Mutating a minibinder against an S26 family signal peptidase

The target is an S26 family signal peptidase from Actinomycetes.

Target sequence: MIRIAVVDGSSMAPTLRDGDRVLVRRTRRVRRGDITLIAMPAGWILKRVTGLPGDAGVPPGTYHVLGDNADASIDSREFGCVPAAWVYGVVVRLMASSSKPVSG

Starting binder sequence: QPVGPGEIQAVPMKAIWTEELREANKKFHKLIVARDRGEPVDEAEYREAEDRFAAIFRRRVEAYQARRQ

Co-folded model of the target and the binder:
């Protein structure tokens, strides 16, 4: 199942920028470095998985997650590792959203 | 950017992260960690902490979204 998420804010910059649309595949298969859509039970955020179950400091059944833009991101440094059950899926594609001229 | 029908808004955690939410998260996260370790966790305490975190989170997201209208 594929869903579209709209990025709001700059916590994943420069990888994902405000207003970008991404395709998210629903999956329980999460790998280190995946950008994940996470339900913070009553809302949605995007963060990169940087720690897997079994890593030092990552409890079983949880992931350590960070935004790519540390200065703009509240993430596991502040709120801790997230339950794996809260991860809806992984970003598989950035949809074309650039309005900037190319080639000049 | 408008959010279209069927699209999910991935909100910026920084815009909704308040001291109230931080404290609710701290309580809830301790219980999540304890349960994942297999430690005894008072189920009523867990449910109350989860509900409080969710309620505060929802209120913050709704307030954030309303300001963008």
């Amino acid at each position: 199942m594929i869903r579209i998420a709209v990025v709001d804010g700059s916590s994943m910059a420069p990888t994902l920028r405000d207003g970008d649309r991404v395709l998210v595949r629903r999956t329980r298969r999460v790998r280190r470095g995946d950008i994940t859509l996470i339900a913070m039970p009553a809302g949605w955020i995007l963060k990169r998985v940087t720690g897997l179950p079994g890593d030092a400091g990552v409890p079983p059944g949880t992931y350590h997650v960070l935004g790519d833009n540390a200065d703009a991101s509240i993430d596991s440094r502040e709120f801790g590792c997230v339950p794996a059950a809260w991860v809806y899926g992984v970003v598989v594609r950035l949809m074309a959203s650039s309005s900037k001229p190319v080639s000049g | 950017q408008p959010v279209g029908p069927g699209e999910i808004q991935a909100v910026p955690m920084k815009a909704i992260w308040t001291e109230e939410l931080r404290e609710a998260n701290k309580k809830f996260h301790k219980l999540i960690v304890a349960r994942d370790r297999g430690e005894p966790v008072d189920e009523a305490e867990y449910r109350e902490a989860e509900d409080r975190f969710a309620a505060i989170f929802r209120r913050r997201v709704e307030a954030y979204q309303a300001r963008r209208q």

Every structure here is predicted, and every binding outcome is computed rather than measured.

1. The binder's Trp17 lies against target Ile74, Glu78 and Phe79, and its Phe28 against target Trp86. Which way does predicted affinity move with W17Q and F28Y? Sharply downward. Gln17 hydrogen-bonds to Glu78 but leaves Phe79, as does binder Asn25. Tyr28 keeps Trp86 and adds target Pro41. Uncovering the hydrophobic Phe79 ring is the likelier cost, though neither mutation is tested alone.

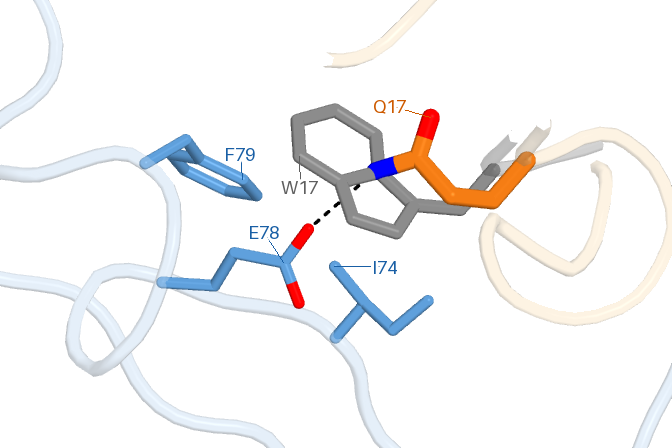
W17Q beside target Ile74, Glu78 and Phe79, with the old side chain gray, the new one orange and target residues blue. Dashes in these pictures mark polar contacts in a single prediction; the text counts only contacts that most of the models share.

2. Binder Pro12 touches target Asp8, while binder Phe57, in the second helix, covers target Met40, Ala42 and Gly43. Is the P12N, F57H variant predicted to bind more poorly than the incumbent, still the starting design? Yes, more poorly. Asn12 adds target Gly9, but His57 retains only Ala42. A smaller, more polar ring probably suits this nonpolar patch less well.

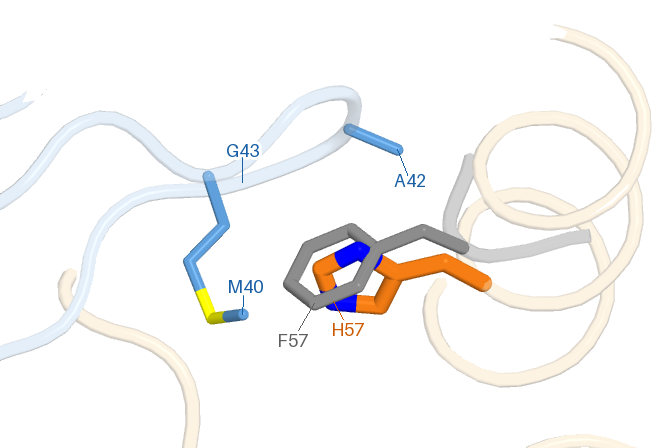
F57H with target Met40, Ala42 and Gly43.

3. Ala10, in the binder's strand, pairs with the backbone of target Val6 and Asp8 and faces Ile45 and Leu46. Binder Met13 meets target Ile74 and Phe79. Gain, loss or no change in computed affinity from A10E with M13F? Loss. Phe13 adds target Met40 and Ile45, and Glu10 hydrogen-bonds to the target backbone, but strand pairing with Asp8 goes. Placing a charge among hydrophobic side chains may outweigh the new contacts.

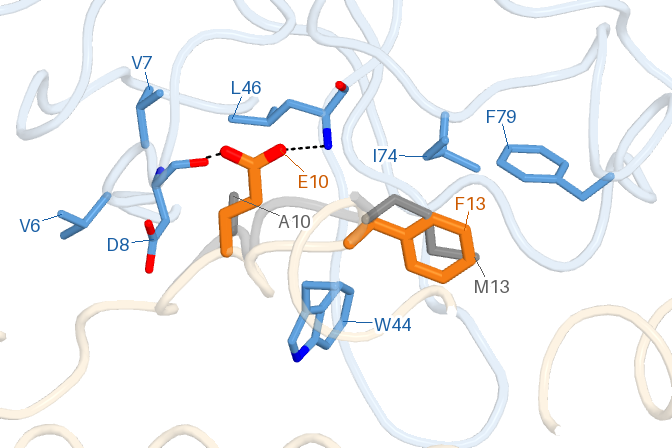
A10E and M13F among target Val6, Asp8, Leu46, Ile74 and Phe79.

4. The binder's His29 touches target Gly80 and hydrogen-bonds to the Cys81 backbone, and its Tyr64 hydrogen-bonds to target Asp8. Are H29L and Y64F likely to strengthen binding? No, they are predicted to weaken it greatly. Leu29 rests on target Gly80 and Pro83, and Phe64 only grazes Asp8. Neither side chain can form a hydrogen bond, which plausibly explains the drop.

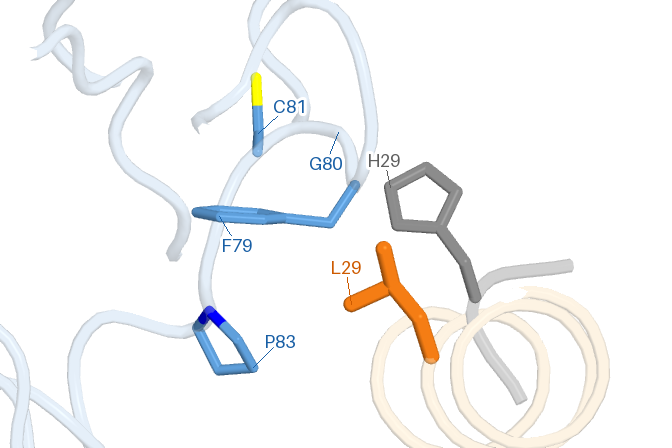
H29L near target Phe79, Gly80, Cys81 and Pro83.

5. Binder Met13 sits against target Ile74 and Phe79, and binder Ile32, in the first helix, against target Pro83. Where does modelled affinity go with M13Y and I32E? Far downward. The variant cannot be placed reliably on the target, so there are no contacts to interpret. Bringing a hydroxyl and a charge to hydrophobic sites is a possible cause.

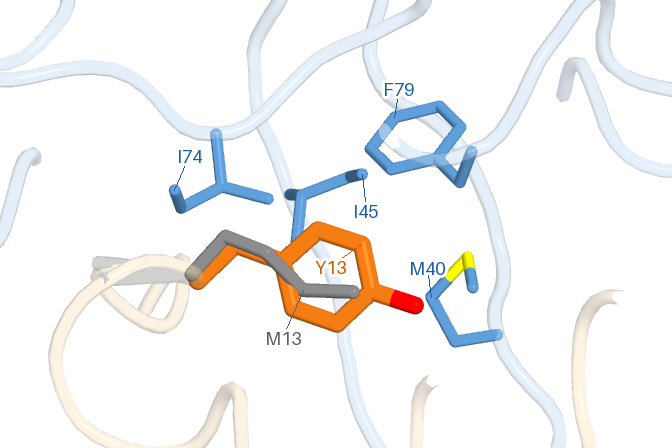
M13Y with target Met40, Ile45, Ile74 and Phe79.

6. The binder's Pro12 contacts target Asp8, and its Arg58 contacts target Ala42. Is the P12Y, R58M variant a poorer binder than the incumbent? Yes, by prediction. Tyr12 extends to target Gly9 and Ala72, and Met58 keeps Ala42. However, binder Gln9 and Tyr64 lose their hydrogen bonds to Asp8, and binder Asn25 its bond to target Phe79. The bulky ring may nudge these groups out of alignment.

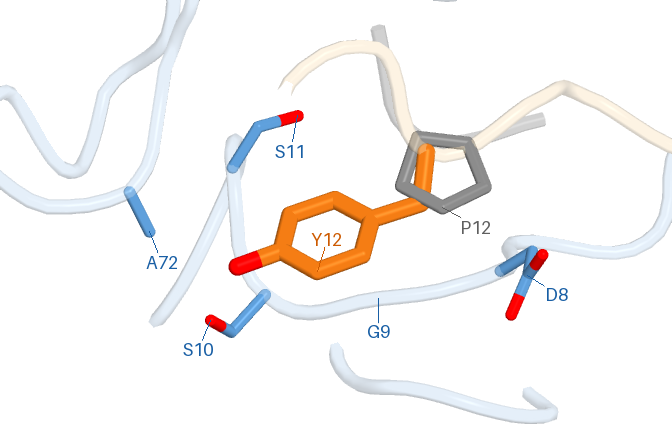
P12Y beside target Asp8, Gly9 and Ala72.

7. Binder Glu7 forms a salt bridge with target Arg21, and binder Ile8 nestles among target Arg3, Ala5, Leu37 and Trp44. Gain, loss or no change from E7Q with I8T? Essentially no predicted change, so the incumbent stays. The salt bridge and some packing disappear, but Thr8 hydrogen-bonds to Arg3 and still pairs with the backbone of target Ile4 and Val6. The new bond may offset the losses.

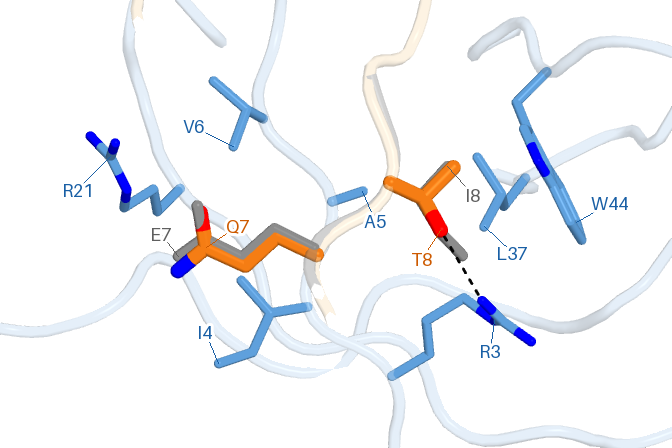
E7Q and I8T with target Arg3, Ile4, Val6, Arg21 and Trp44.

8. Binder Ile8 occupies that site by target Leu37 and Trp44, while binder Asn25 touches target Phe79 and hydrogen-bonds to its backbone. Should I8F and N25Y strengthen binding? No, weaker binding is expected. Phe8 adds target Tyr88, and Tyr25 reaches target Trp86 and bonds to the Cys81 backbone instead. The contacts give no clear explanation, although the short asparagine may fit Phe79 better.

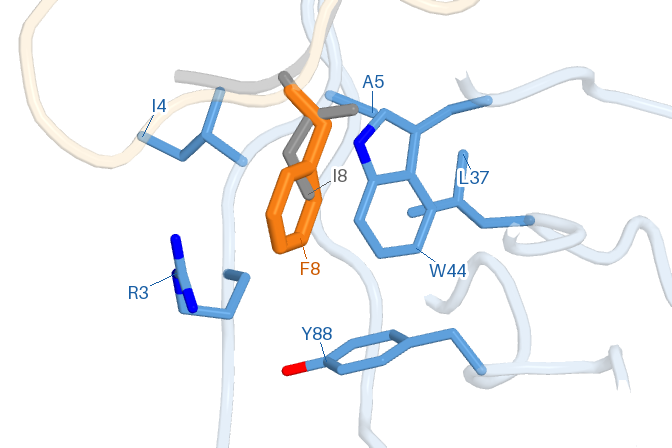
I8F among target Arg3, Leu37, Trp44 and Tyr88.

9. In the loop after the binder's strand, Pro12 touches target Asp8, and Met13 touches target Ile74 and Phe79. Which direction does predicted affinity take with P12K and M13V? It stays about level, and neither is kept. Lys12 hydrogen-bonds to Asp8 through its backbone, as proline's nitrogen cannot, while Val13 exchanges Phe79 for target Ile45. Binder Gln9 and Ala10 lose their bonds to Asp8, so gains and losses seem to cancel.

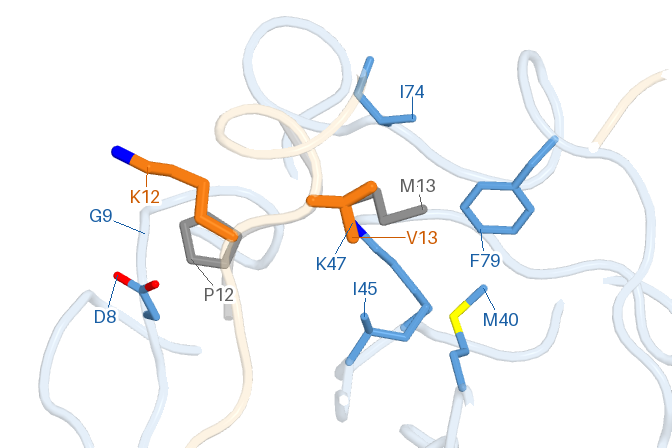
P12K and M13V near target Asp8, Gly9, Ile45, Ile74 and Phe79.

10. Binder Ile8 lies by target Leu37 and Trp44, and binder His29 bonds to the backbone of target Cys81. Does the I8F, H29W variant bind less well than the incumbent? Yes, as modelled. Phe8 again reaches target Tyr88, and Trp29 keeps the Cys81 bond while adding target Phe79 and Trp86. Yet the binder's strand loses hydrogen bonds to target Asp8, suggesting that the larger rings compromise the fit elsewhere.

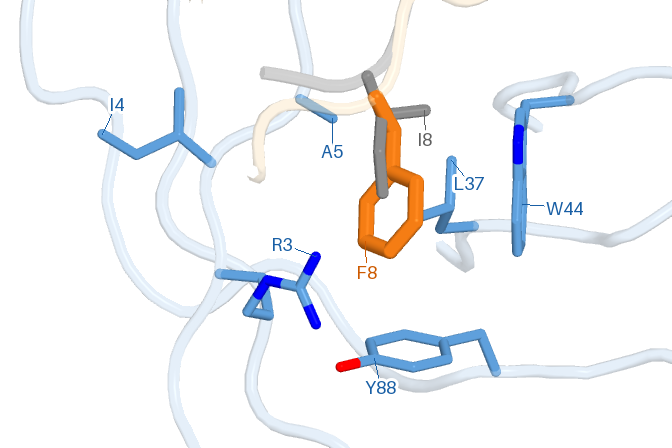
I8F with target Ala5, Leu37, Trp44 and Tyr88.

11. The binder's Ala10 tucks against target Ile45 and Leu46, and its Arg22 forms a salt bridge with target Glu78. Gain, loss or no change from A10F with R22A? A predicted loss. Ala22 makes no lasting contact, Phe10 gives up backbone pairing with target Val6 and Asp8, and the binder shifts. The ring probably crowds the strand, though the missing salt bridge may also matter.

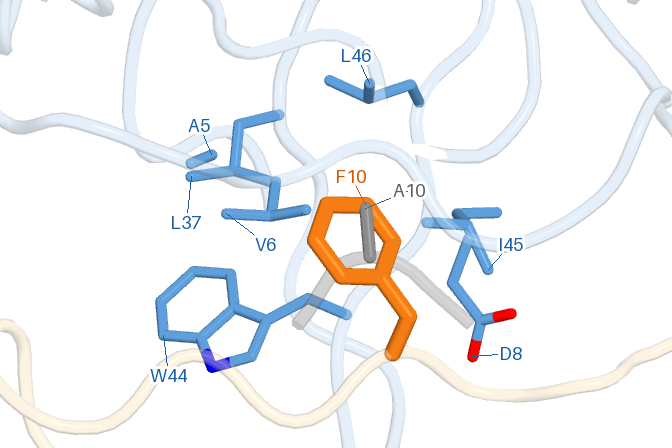
A10F among target Val6, Asp8, Leu37, Ile45 and Leu46.

12. The backbone of binder Gly6 hydrogen-bonds to target Arg3, and binder Asn25 bonds to the backbone of target Phe79. Are G6A and N25E likely to tighten binding? No, computed binding is far weaker. No dependable arrangement of the complex emerges, so any reason is tentative. Glutamate lacks asparagine's hydrogen-bond donor and could be repelled by nearby target Glu78.

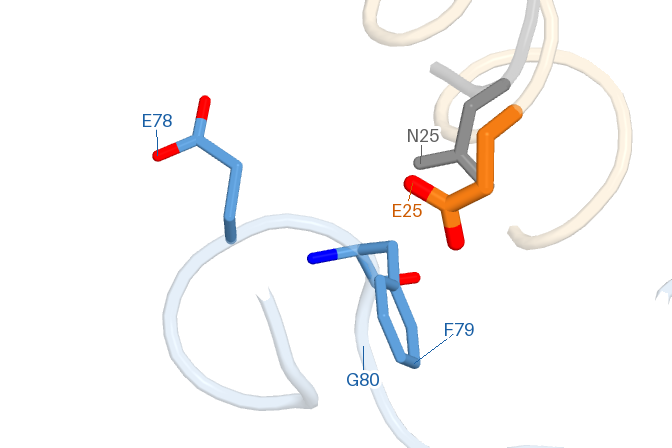
N25E, with the variant laid onto the incumbent's pose, beside target Glu78, Phe79 and Gly80.

13. Binder Gly6 bonds to target Arg3, and binder Phe57 covers target Met40, Ala42 and Gly43. Which way does predicted affinity move with G6D and F57M? Upward, and this variant becomes the incumbent. Both new residues preserve those contacts, while binder Val3 and Val33 now reach target Val6 and Pro59, respectively. Flexible, nonpolar methionine may settle better onto the patch, and Asp6 may attract Arg3, but their contributions cannot be separated.

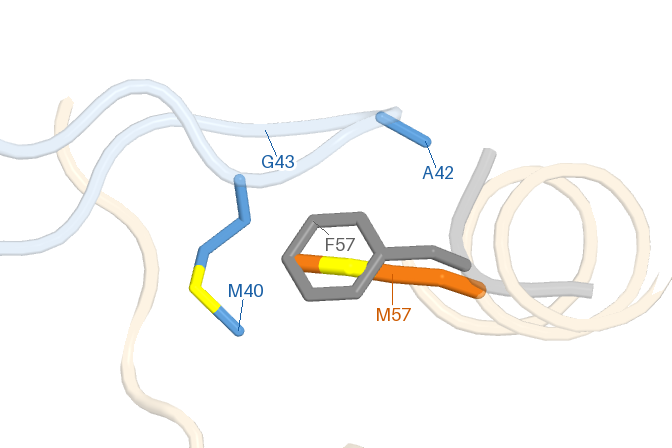
F57M with target Met40, Ala42 and Gly43.

14. Binder Lys14 hydrogen-bonds to the backbone of target Asp71 and lies along Ala72 and Ile74, while binder His29 bonds to target Cys81. Is the K14T, H29I variant a poorer binder than the new incumbent? Yes, much poorer in the prediction. Thr14 touches target Ser73 and Ile74, and Ile29 target Pro83 and Trp86, but both hydrogen bonds vanish. As with Leu29, nonpolar contact seems an inadequate substitute.

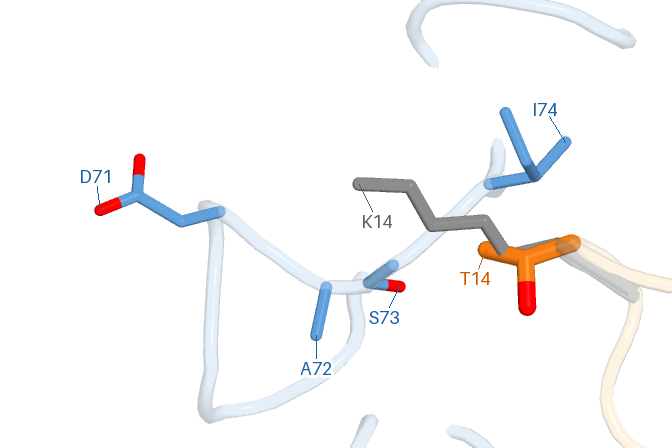
K14T beside target Asp71, Ala72, Ser73 and Ile74.

15. In the incumbent, Gln9 hydrogen-bonds to the backbone of target Val6, and Glu50 has no consistent partner. Gain, loss or no change in modelled affinity from Q9V with E50H? Gain, and both are carried forward. Val9 only brushes the target, but binder Ala10 regains backbone pairing with target Asp8, and His50 meets target Pro41. Valine's preference for strands may steady the pairing, and the histidine contact could also contribute.

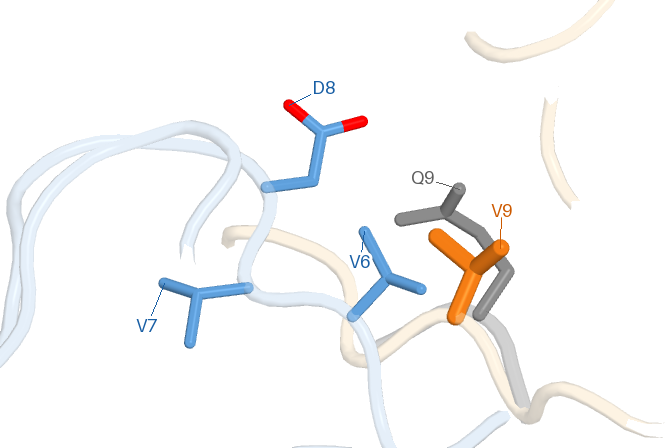
Q9V alongside target Val6, Val7 and Asp8.

16. Binder His29 touches target Gly80 and bonds to Cys81, and binder Ala54 touches target Pro41. Are H29N and A54V likely to improve binding? No, they are predicted to weaken it. Asn29 keeps the hydrogen bond but leaves Gly80. Val54 stays on Pro41, which binder His50 no longer reaches. The packing of the His29 ring may matter alongside its bond, or valine may displace His50.

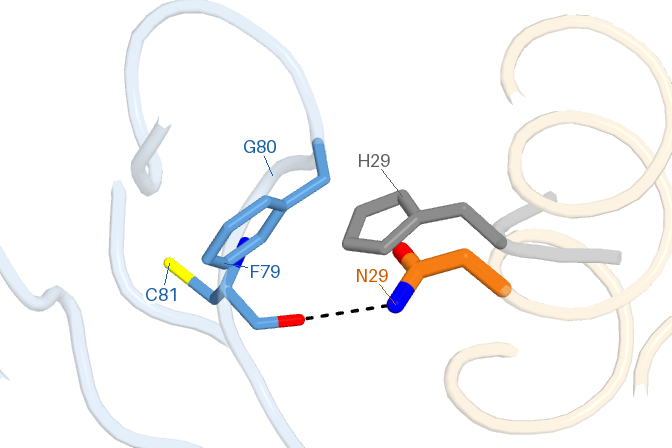
H29N near target Phe79, Gly80 and Cys81.

17. Binder Ala10 faces target Ile45 and Leu46, and binder Arg68 forms salt bridges with target Asp8 and Asp18. Where does computed affinity go with A10V and R68Q? Nowhere much, and the incumbent stands. Val10 adds target Val7 and Trp44, staying paired with target Val6 but not Asp8, while Gln68 disengages. Either the extra packing compensates or the salt bridges contribute little.

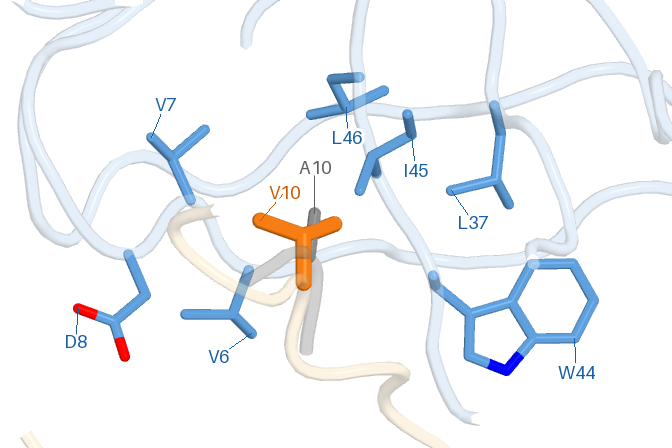
A10V among target Val6, Val7, Trp44, Ile45 and Leu46.

18. Late in the binder's first helix, Asp36 touches target Thr62, and Arg37 skims target Pro60. Is the D36L, R37S variant a poorer binder than the incumbent? No, it is predicted to be better and takes over. Leu36 rests on target Pro83, while Ser37 remains marginal. Extending the hydrophobic cover of Pro83 is a plausible reason, although a contribution from R37S cannot be excluded.

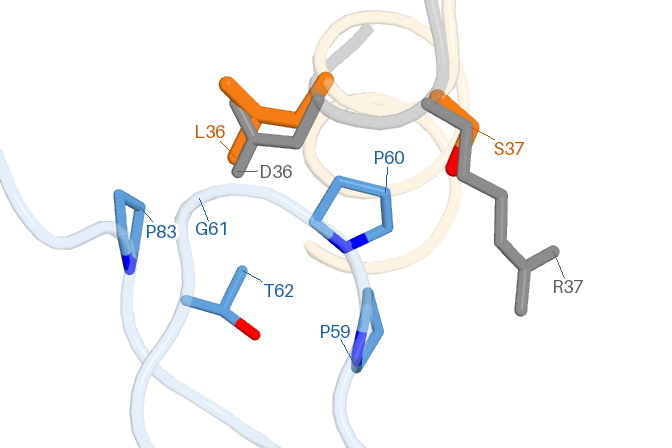
D36L and R37S with target Pro60, Thr62 and Pro83.

19. Binder Met13 now contacts target Ile45, Ile74 and Phe79, and binder Lys14 bonds to the backbone of target Asp71. Gain, loss or no change from M13L with K14N? No real change is predicted, and neither is kept. Leu13 holds the same hydrophobic partners, and Asn14 bonds to the backbone of target Ala72 instead. Each appears to do its predecessor's job.

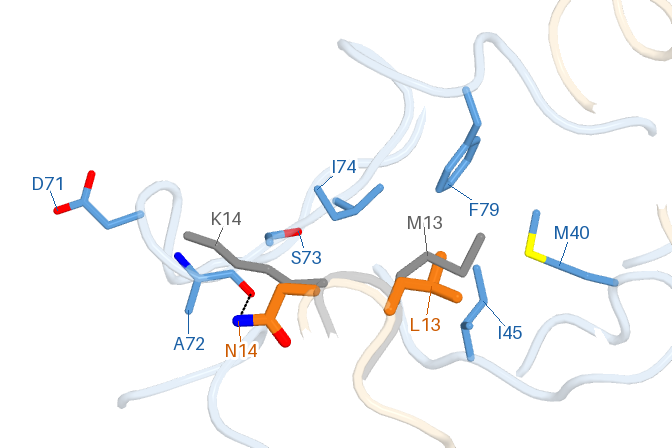
M13L and K14N near target Ile45, Asp71, Ala72, Ile74 and Phe79.

The best design is variant 18, which carries G6D, Q9V, D36L, R37S, E50H and F57M and is predicted to bind far better than the starting design.

Final binder sequence: QPVGPDEIVAVPMKAIWTEELREANKKFHKLIVARLSGEPVDEAEYREAHDRFAAIMRRRVEAYQARRQ

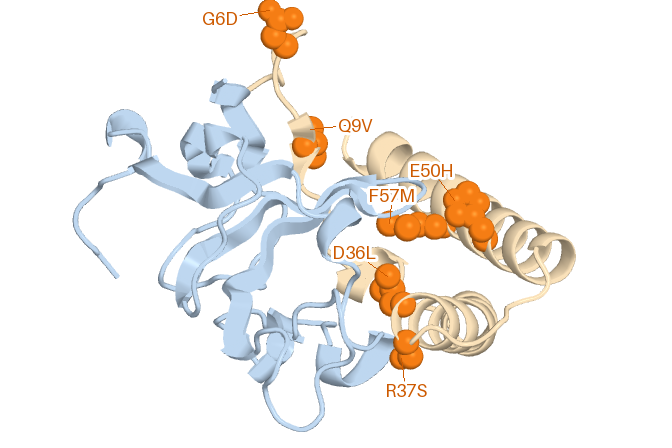
The whole final complex, with the target pale blue, the binder pale orange and side chains that differ from the start as orange spheres.

The predictions favor a binder whose strand pairs with the backbone of target Ile4, Val6 and Asp8. On the binder, that means isoleucine or threonine at position 8, valine at 9 and a small nonpolar residue at 10. In the following loop, they favor methionine or an aliphatic residue at 13, a side chain at 14 that can hydrogen-bond to the target backbone, and Trp17 over target Ile74 and Phe79.

Along the binder's helices, they favor Asn25 and His29 for hydrogen bonds to the backbone of target Phe79 and Cys81, and hydrophobic Ile32 and Leu36 around target Pro83. Binder His50, Phe53 and Met57 cover the stretch from target Met40 to Gly43.

The predictions disfavor aromatic replacements at binder positions 8, 10, 12 and 13, glutamate at 10, 25 or 32, and every replacement tried for His29, especially those that lose its hydrogen bond. Because the mutations come in pairs, each single-position preference is an inference. Across the variants, added bulk tends to lower predicted affinity when it costs existing hydrogen bonds, even if it touches more of the target.